User: The target is a DUF5680 domain-containing protein from Clostridia: MLYEKGTSGCQNGRRWIPCFGRSGRPMPGMAGRKKNPAGRAPMISVMRKKIIFYMDTYLGGRLFTGEEAVWQKQEKAAVPIWSMNYSGRTLADSFDTGFLKEALGLVDEKKPFRGPALYRKGEYLYHCSSCGSLEWFQGQEEIYYGTVKIYECIFHGGAVA

The starting design is a 63-residue minibinder: MSNGYNVTVRIFDEDGKPLTSEDYKTTIESPDRARFDVYYDEDTDELVIVDADGKEYRFPVRD

Where does it sit?

Reply: Its first strand pairs with the target strand running from Ile51 to Leu59. Other binder side chains reach target Lys49, Lys50 and the stretch from Trp71 to Ala78. All structures and outcomes here are computed predictions, plausible but untested by experiment.

User: Would mutating the binder's aspartate 23 to leucine, leucine 47 to tyrosine and valine 61 to phenylalanine mature affinity?

Reply: No, predicted affinity erodes sharply. The mutant has no reliable placement. Leu47 and Val61 originally share target Phe53, so two larger rings may crowd it, though no single mutation can be blamed.

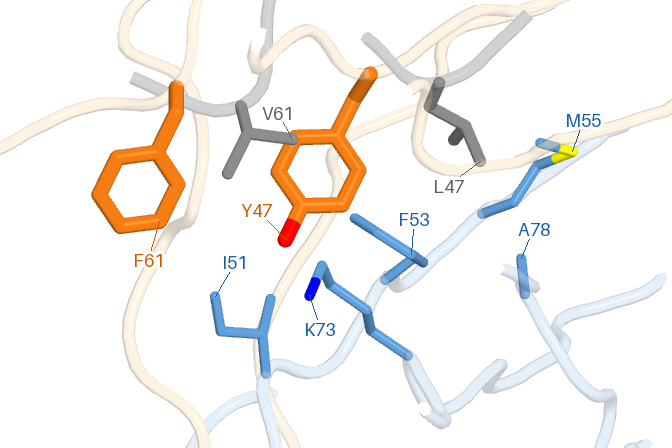
Tyr47 and Phe61 overlaid on the earlier pose near target Ile51 and Phe53, with old side chains gray, new ones orange and target residues blue. The close-ups each come from a single predicted structure, whose polar contacts are dashed; the text counts only contacts that most of the models share.

User: Rate asparagine 6 to tryptophan with valine 9 to serine as positive, negative or null for affinity.

Reply: Strongly negative, most likely. The model cannot settle on a pose. Both sit in the pairing strand, where Asn6 hydrogen-bonds to target Tyr58 and Val9 touches Met55. Losing the amide or the hydrophobic contact could be responsible.

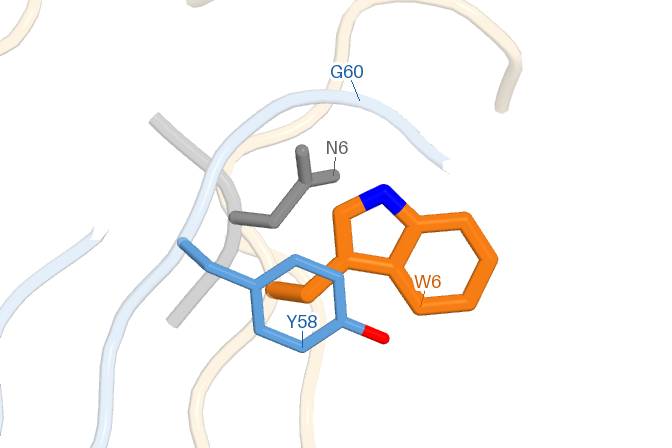
Asparagine 6 to tryptophan, beside target Tyr58 and Gly60.

User: Does asparagine 6 to phenylalanine with valine 7 to isoleucine leave affinity intact?

Reply: No, predicted affinity drops. Ile7 still meets target Thr57, and Phe6 keeps the backbone pairing with Tyr58. Asparagine's additional hydrogen bond to that backbone disappears, which may be the cost.

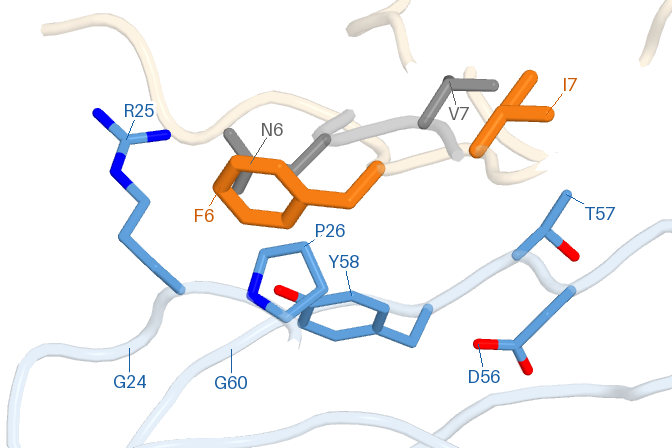
Phe6 and Ile7 replacing asparagine and valine, near target Thr57 and Tyr58.

User: With phenylalanine 12 to methionine, glutamate 14 to alanine and valine 61 to glutamate, is binding tightened or loosened?

Reply: Loosened, by the look of the prediction. The binder shifts, and Met12 misses target Ile17. Ala14 exchanges contact with target Lys49 and Lys50 for a backbone bond to Lys50. Glu61 leaves target Ile51 and Phe53, a greasy surface poorly suited to a charge.

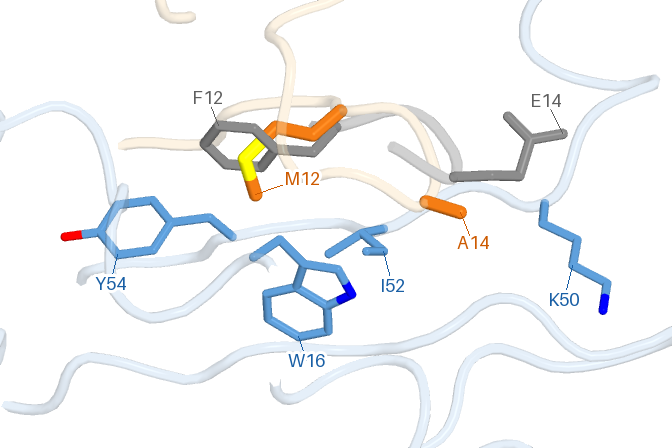
Met12 and Ala14 near target Lys50, Ile52 and Tyr54, with the old binder overlaid on the new pose.

User: Predict the consequence of valine 9 to phenylalanine and phenylalanine 12 to isoleucine for target engagement.

Reply: Probably weaker engagement. Phe9 keeps target Met55, while Ile12 holds Ile17 and Ile52 but loses Tyr54. That suggests the ring at 12 has useful reach, although the mutations are not separated.

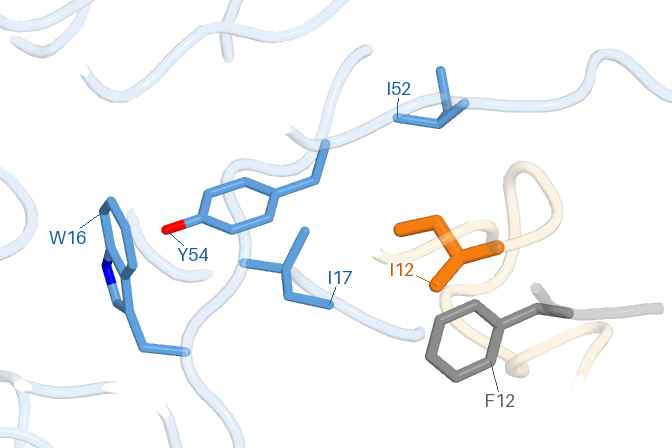
Phenylalanine 12 to isoleucine, among target Ile17, Ile52 and Tyr54.

User: Would valine 7 to leucine with arginine 10 to valine count as affinity-maturing?

Reply: Yes, predicted affinity matures, making this the best design so far. Leu7 still touches target Thr57, Val10 still pairs with Tyr54, and binder Val9 loses Met55. Valine generally suits strands, but these contacts do not explain the gain.

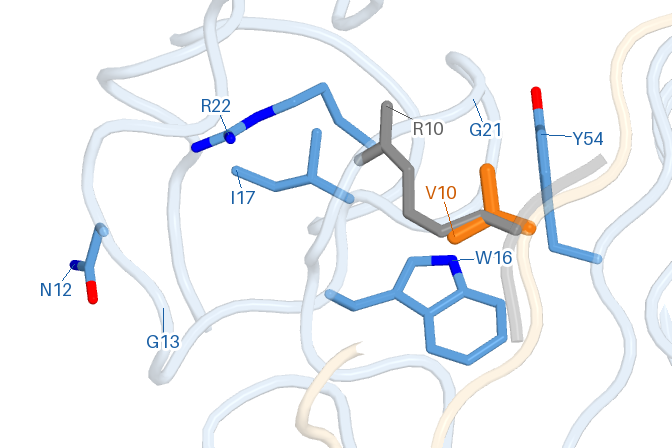
Arginine 10 to valine, near target Trp16 and Tyr54.

User: On that design, how do you rate glutamate 14 to aspartate with leucine 47 to phenylalanine?

Reply: Very negative, most likely. No dependable pose emerges. The shorter acid alters the loop facing target Lys49 and Lys50, while the ring adds bulk beside Phe53. Either could disturb the fit.

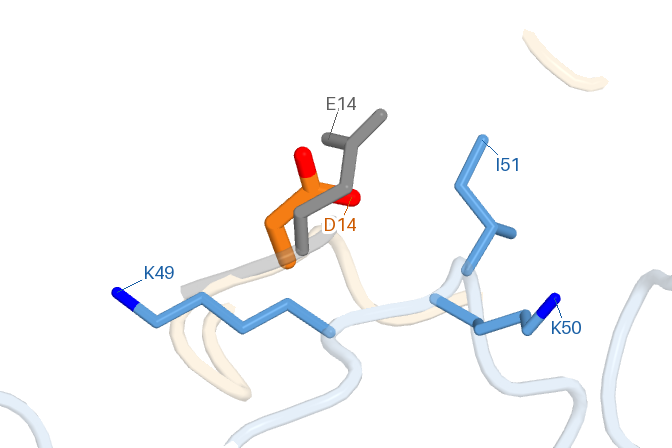
Glutamate 14 to aspartate, overlaid on the earlier pose by target Lys49 and Lys50.

User: Does affinity stay intact with leucine 7 back to valine and glutamate 14 to aspartate?

Reply: No, modelled affinity falls. In a shifted pose, Val7 reaches target Met55 as well as Thr57. Asp14 gains a backbone bond to target Lys50 but releases Lys49, which binder Asp13 picks up. The added contacts leave the decline unexplained.

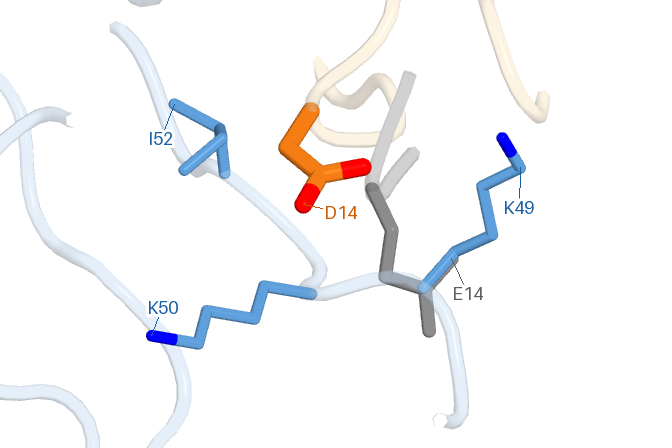
Glutamate 14 to aspartate near target Lys49 and Lys50, with the old binder overlaid on the new pose.

User: Does glutamate 14 to aspartate alone tighten or loosen binding?

Reply: It loosens it greatly, in the model, leaving the placement uncertain. The charge is unchanged, so with these neighbours glutamate's longer reach toward target Lys49 and Lys50 may matter.

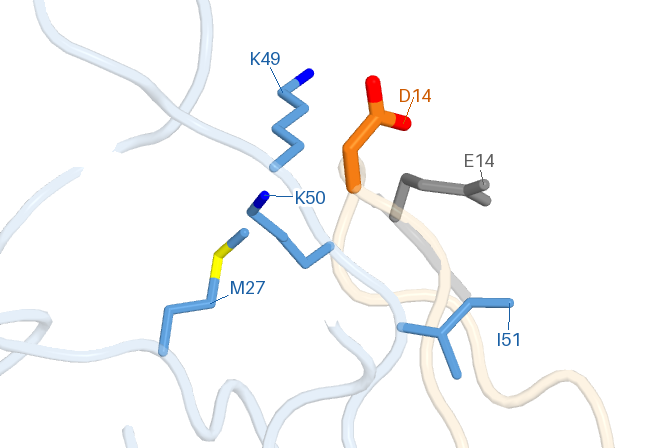
Asp14 overlaid on the earlier pose, beside target Lys49 and Lys50.

User: What does leucine 47 to phenylalanine alone do to engagement?

Reply: It probably weakens it a lot. The strand residue extends its reach from target Phe53 to Ile51, Lys73 and Ala78. However, the binder moves, its Leu19 losing Ile51 and its Val61 losing Phe53. In this background, the ring seems to displace useful contacts.

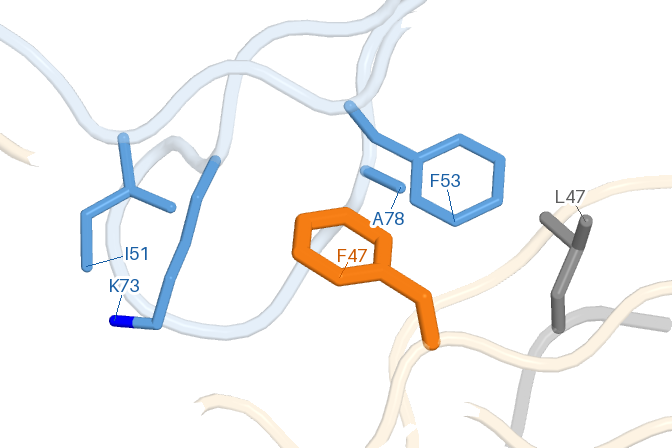
Leucine 47 to phenylalanine, among target Ile51, Phe53, Lys73 and Ala78.

User: Would valine 10 back to arginine, glutamate 14 to aspartate and lysine 17 to histidine mature affinity?

Reply: No, predicted affinity stays about flat, so the best design so far stands. Arg10 keeps target Tyr54, Asp14 bonds to the Lys50 backbone in a shifted pose, and His17 drops a faint contact with target Arg25. The accompanying mutations apparently offset aspartate's cost.

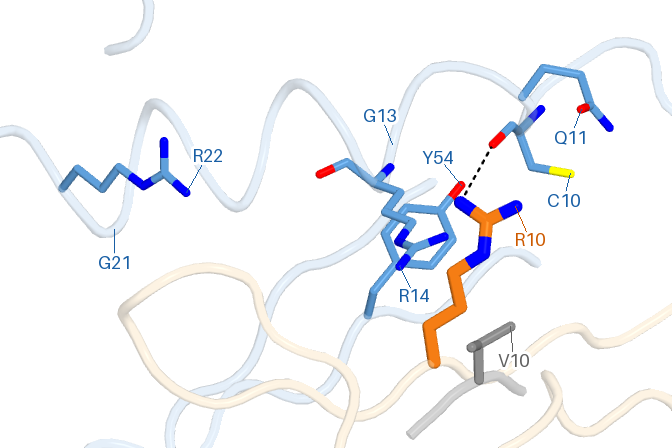
Valine 10 to arginine, near target Gln11 and Tyr54.

User: Rate valine 10 to proline, aspartate 15 to phenylalanine and lysine 25 to arginine.

Reply: Heavily negative, most likely, with no trustworthy pose. Binder Asp15 and Lys25 contribute little contact beforehand. Proline is the natural suspect, since it lacks the backbone NH used in strand pairing, here with target Tyr54.

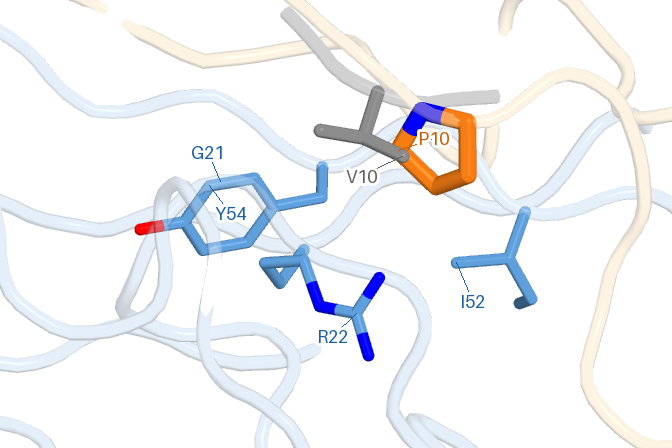
Valine 10 to proline, overlaid on the earlier pose near target Ile52 and Tyr54.

User: Is affinity intact after tyrosine 5 to phenylalanine, isoleucine 11 to arginine and phenylalanine 12 to methionine?

Reply: No, predicted affinity plunges, and the binder finds no convincing position. Tyr5 normally covers target Thr57 to Leu59, Ile11 meets Phe53, and Phe12 meets Ile52 and Tyr54. A charge at hydrophobic position 11 may hurt, as may losing the ring at 12.

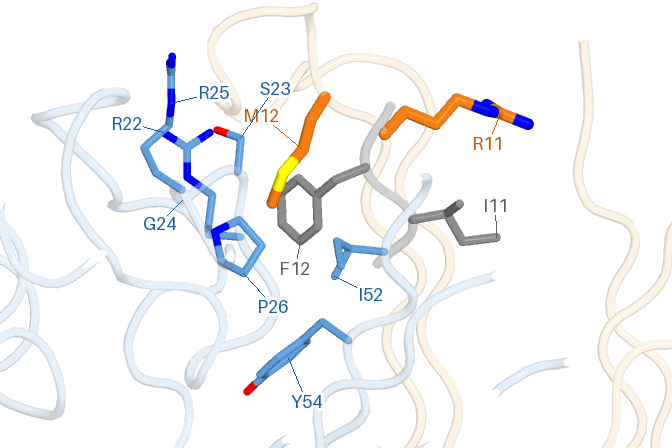
Arg11 and Met12 overlaid on the earlier pose, near target Ile52 and Tyr54.

User: With leucine 7 to valine, glutamate 14 to aspartate and leucine 47 to phenylalanine together, is binding tightened or loosened?

Reply: Tightened, the prediction suggests, and this becomes the best design so far. The binder resettles, with Val7 adding target Met55 and Phe47 touching Ile51, Phe53 and Ala78. Asp14 makes backbone bonds with target Arg22 and Lys50, while binder Asp13 forms a salt bridge with Lys49. The mutations at 14 and 47 each hurt alone, so the gain appears to depend on the combination.

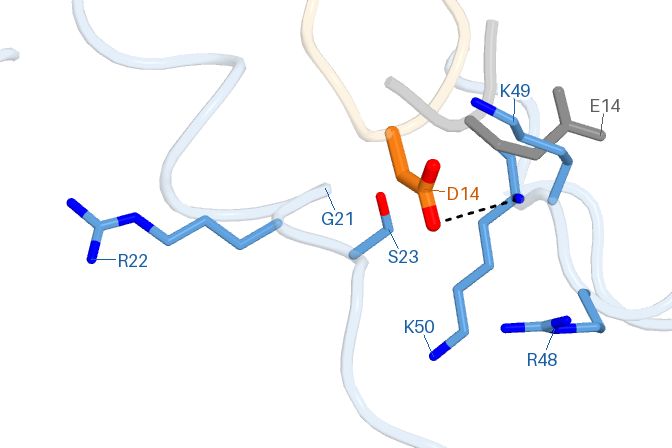
Glutamate 14 to aspartate near target Arg22, Lys49 and Lys50, with the old binder overlaid on the new pose.

User: From there, predict engagement for glutamate 42 to arginine with arginine 62 to lysine.

Reply: Probably much weaker. Arg42 puts a positive charge beside target Lys76, where the loop previously offered an acid, and Lys62 loses a marginal touch on Ile51. The binder shifts, breaking its salt bridge to Lys49 and backbone bond to Lys50. Repulsion is a plausible cause.

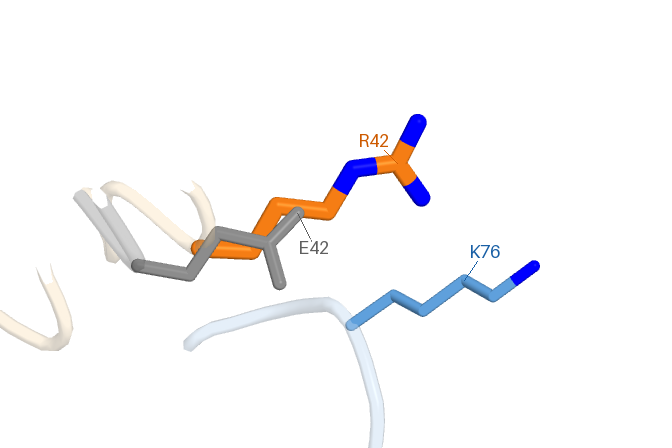
Glutamate 42 to arginine, beside target Lys76.

User: Would valine 10 to arginine with aspartate 13 to tyrosine be affinity-maturing?

Reply: Yes, modelled affinity rises, and both carry into the best design so far. Arg10 retains target Tyr54 and adds Gln11. Tyr13 gives up the salt bridge but lies against target Lys49 and Ile51, whose hydrocarbon portions suit a ring. Either mutation may supply the gain.

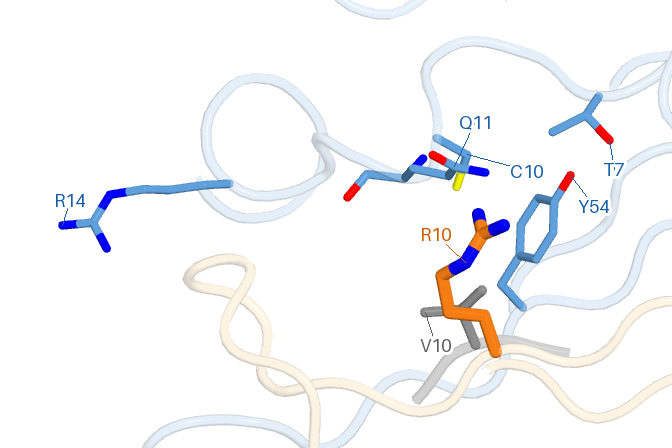
Valine 10 to arginine, near target Gln11, Arg14 and Tyr54.

User: How would you rate valine 9 to tryptophan with phenylalanine 59 to valine?

Reply: Severely negative, most likely. The docking becomes unreliable. Both strand residues normally touch target Phe53, with Val9 also meeting Met55. Tryptophan may overfill that space, while valine at 59 may leave a gap.

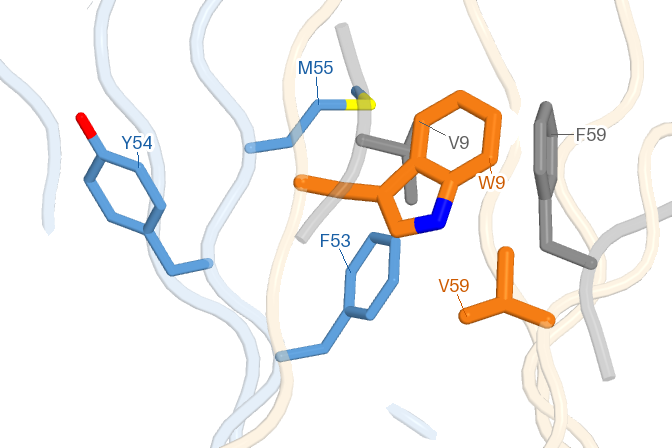
Trp9 and Val59 replacing valine and phenylalanine, near target Phe53 and Met55.

User: Does valine 38 to phenylalanine leave affinity intact?

Reply: No, predicted affinity actually increases, giving a new best design so far. This third-strand residue keeps target Trp71 and trades Phe53 for Met55, while binder Tyr40 gains Phe53, Ala77 and Ala78. Some neighbouring contacts lapse, but the ring seems to fill this hydrophobic patch better.

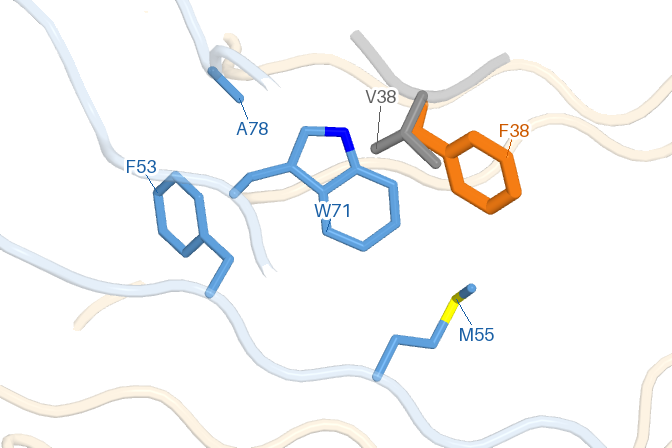
Valine 38 to phenylalanine, among target Phe53, Met55 and Trp71.

User: With phenylalanine 12 to histidine, is binding tighter or looser?

Reply: Far looser, going by the prediction. His12 keeps target Ile52 but loses Trp16, Ile17 and Tyr54. The binder shifts, and its Tyr5 leaves target Thr57 and Tyr58. A smaller, polar ring apparently serves this hydrophobic cluster poorly.

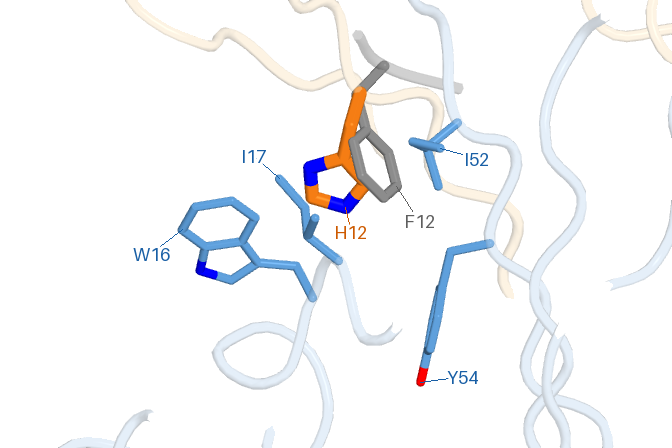
Phenylalanine 12 to histidine, near target Trp16, Ile17, Ile52 and Tyr54.

User: Which design is best overall?

Reply: The mutant that introduces Phe38, which ranks far above the start and has a confidently predicted interface: MSNGYNVTVRIFYDDGKPLTSEDYKTTIESPDRARFDFYYDEDTDEFVIVDADGKEYRFPVRD

Its net mutations are aspartate 13 to tyrosine, glutamate 14 to aspartate, valine 38 to phenylalanine and leucine 47 to phenylalanine.

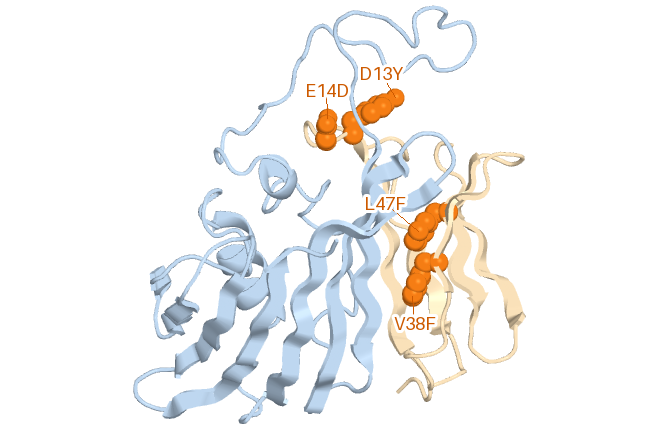
The final complex, with the target pale blue, the binder pale orange and side chains differing from the start as orange spheres.

User: What does this target want from a binder?

Reply: The predictions favor a strand whose residues 6, 8, 10 and 12 pair with target Tyr58, Asp56, Tyr54 and Ile52. They favor asparagine at 6 for its extra hydrogen bond, phenylalanine at 12, and modest hydrophobic side chains at 7, 9 and 11. Position 10 accepts arginine or valine.

Across target Phe53, Met55 and Trp71, they favor aromatic cover from binder Phe38 and Tyr40. Near the target's lysines, the best design offers Tyr13 to Lys49, Asp14 to Lys50 and Glu42 to Lys76. Asp14 and Phe47 pay off only in combination, arriving together with Val7.

The clearest thing to avoid is histidine at 12. Mutants with several changes also warn, less directly, against proline in the pairing strand, large rings at 6 or 9, charges at 11 or 61, and a positive residue facing target Lys76.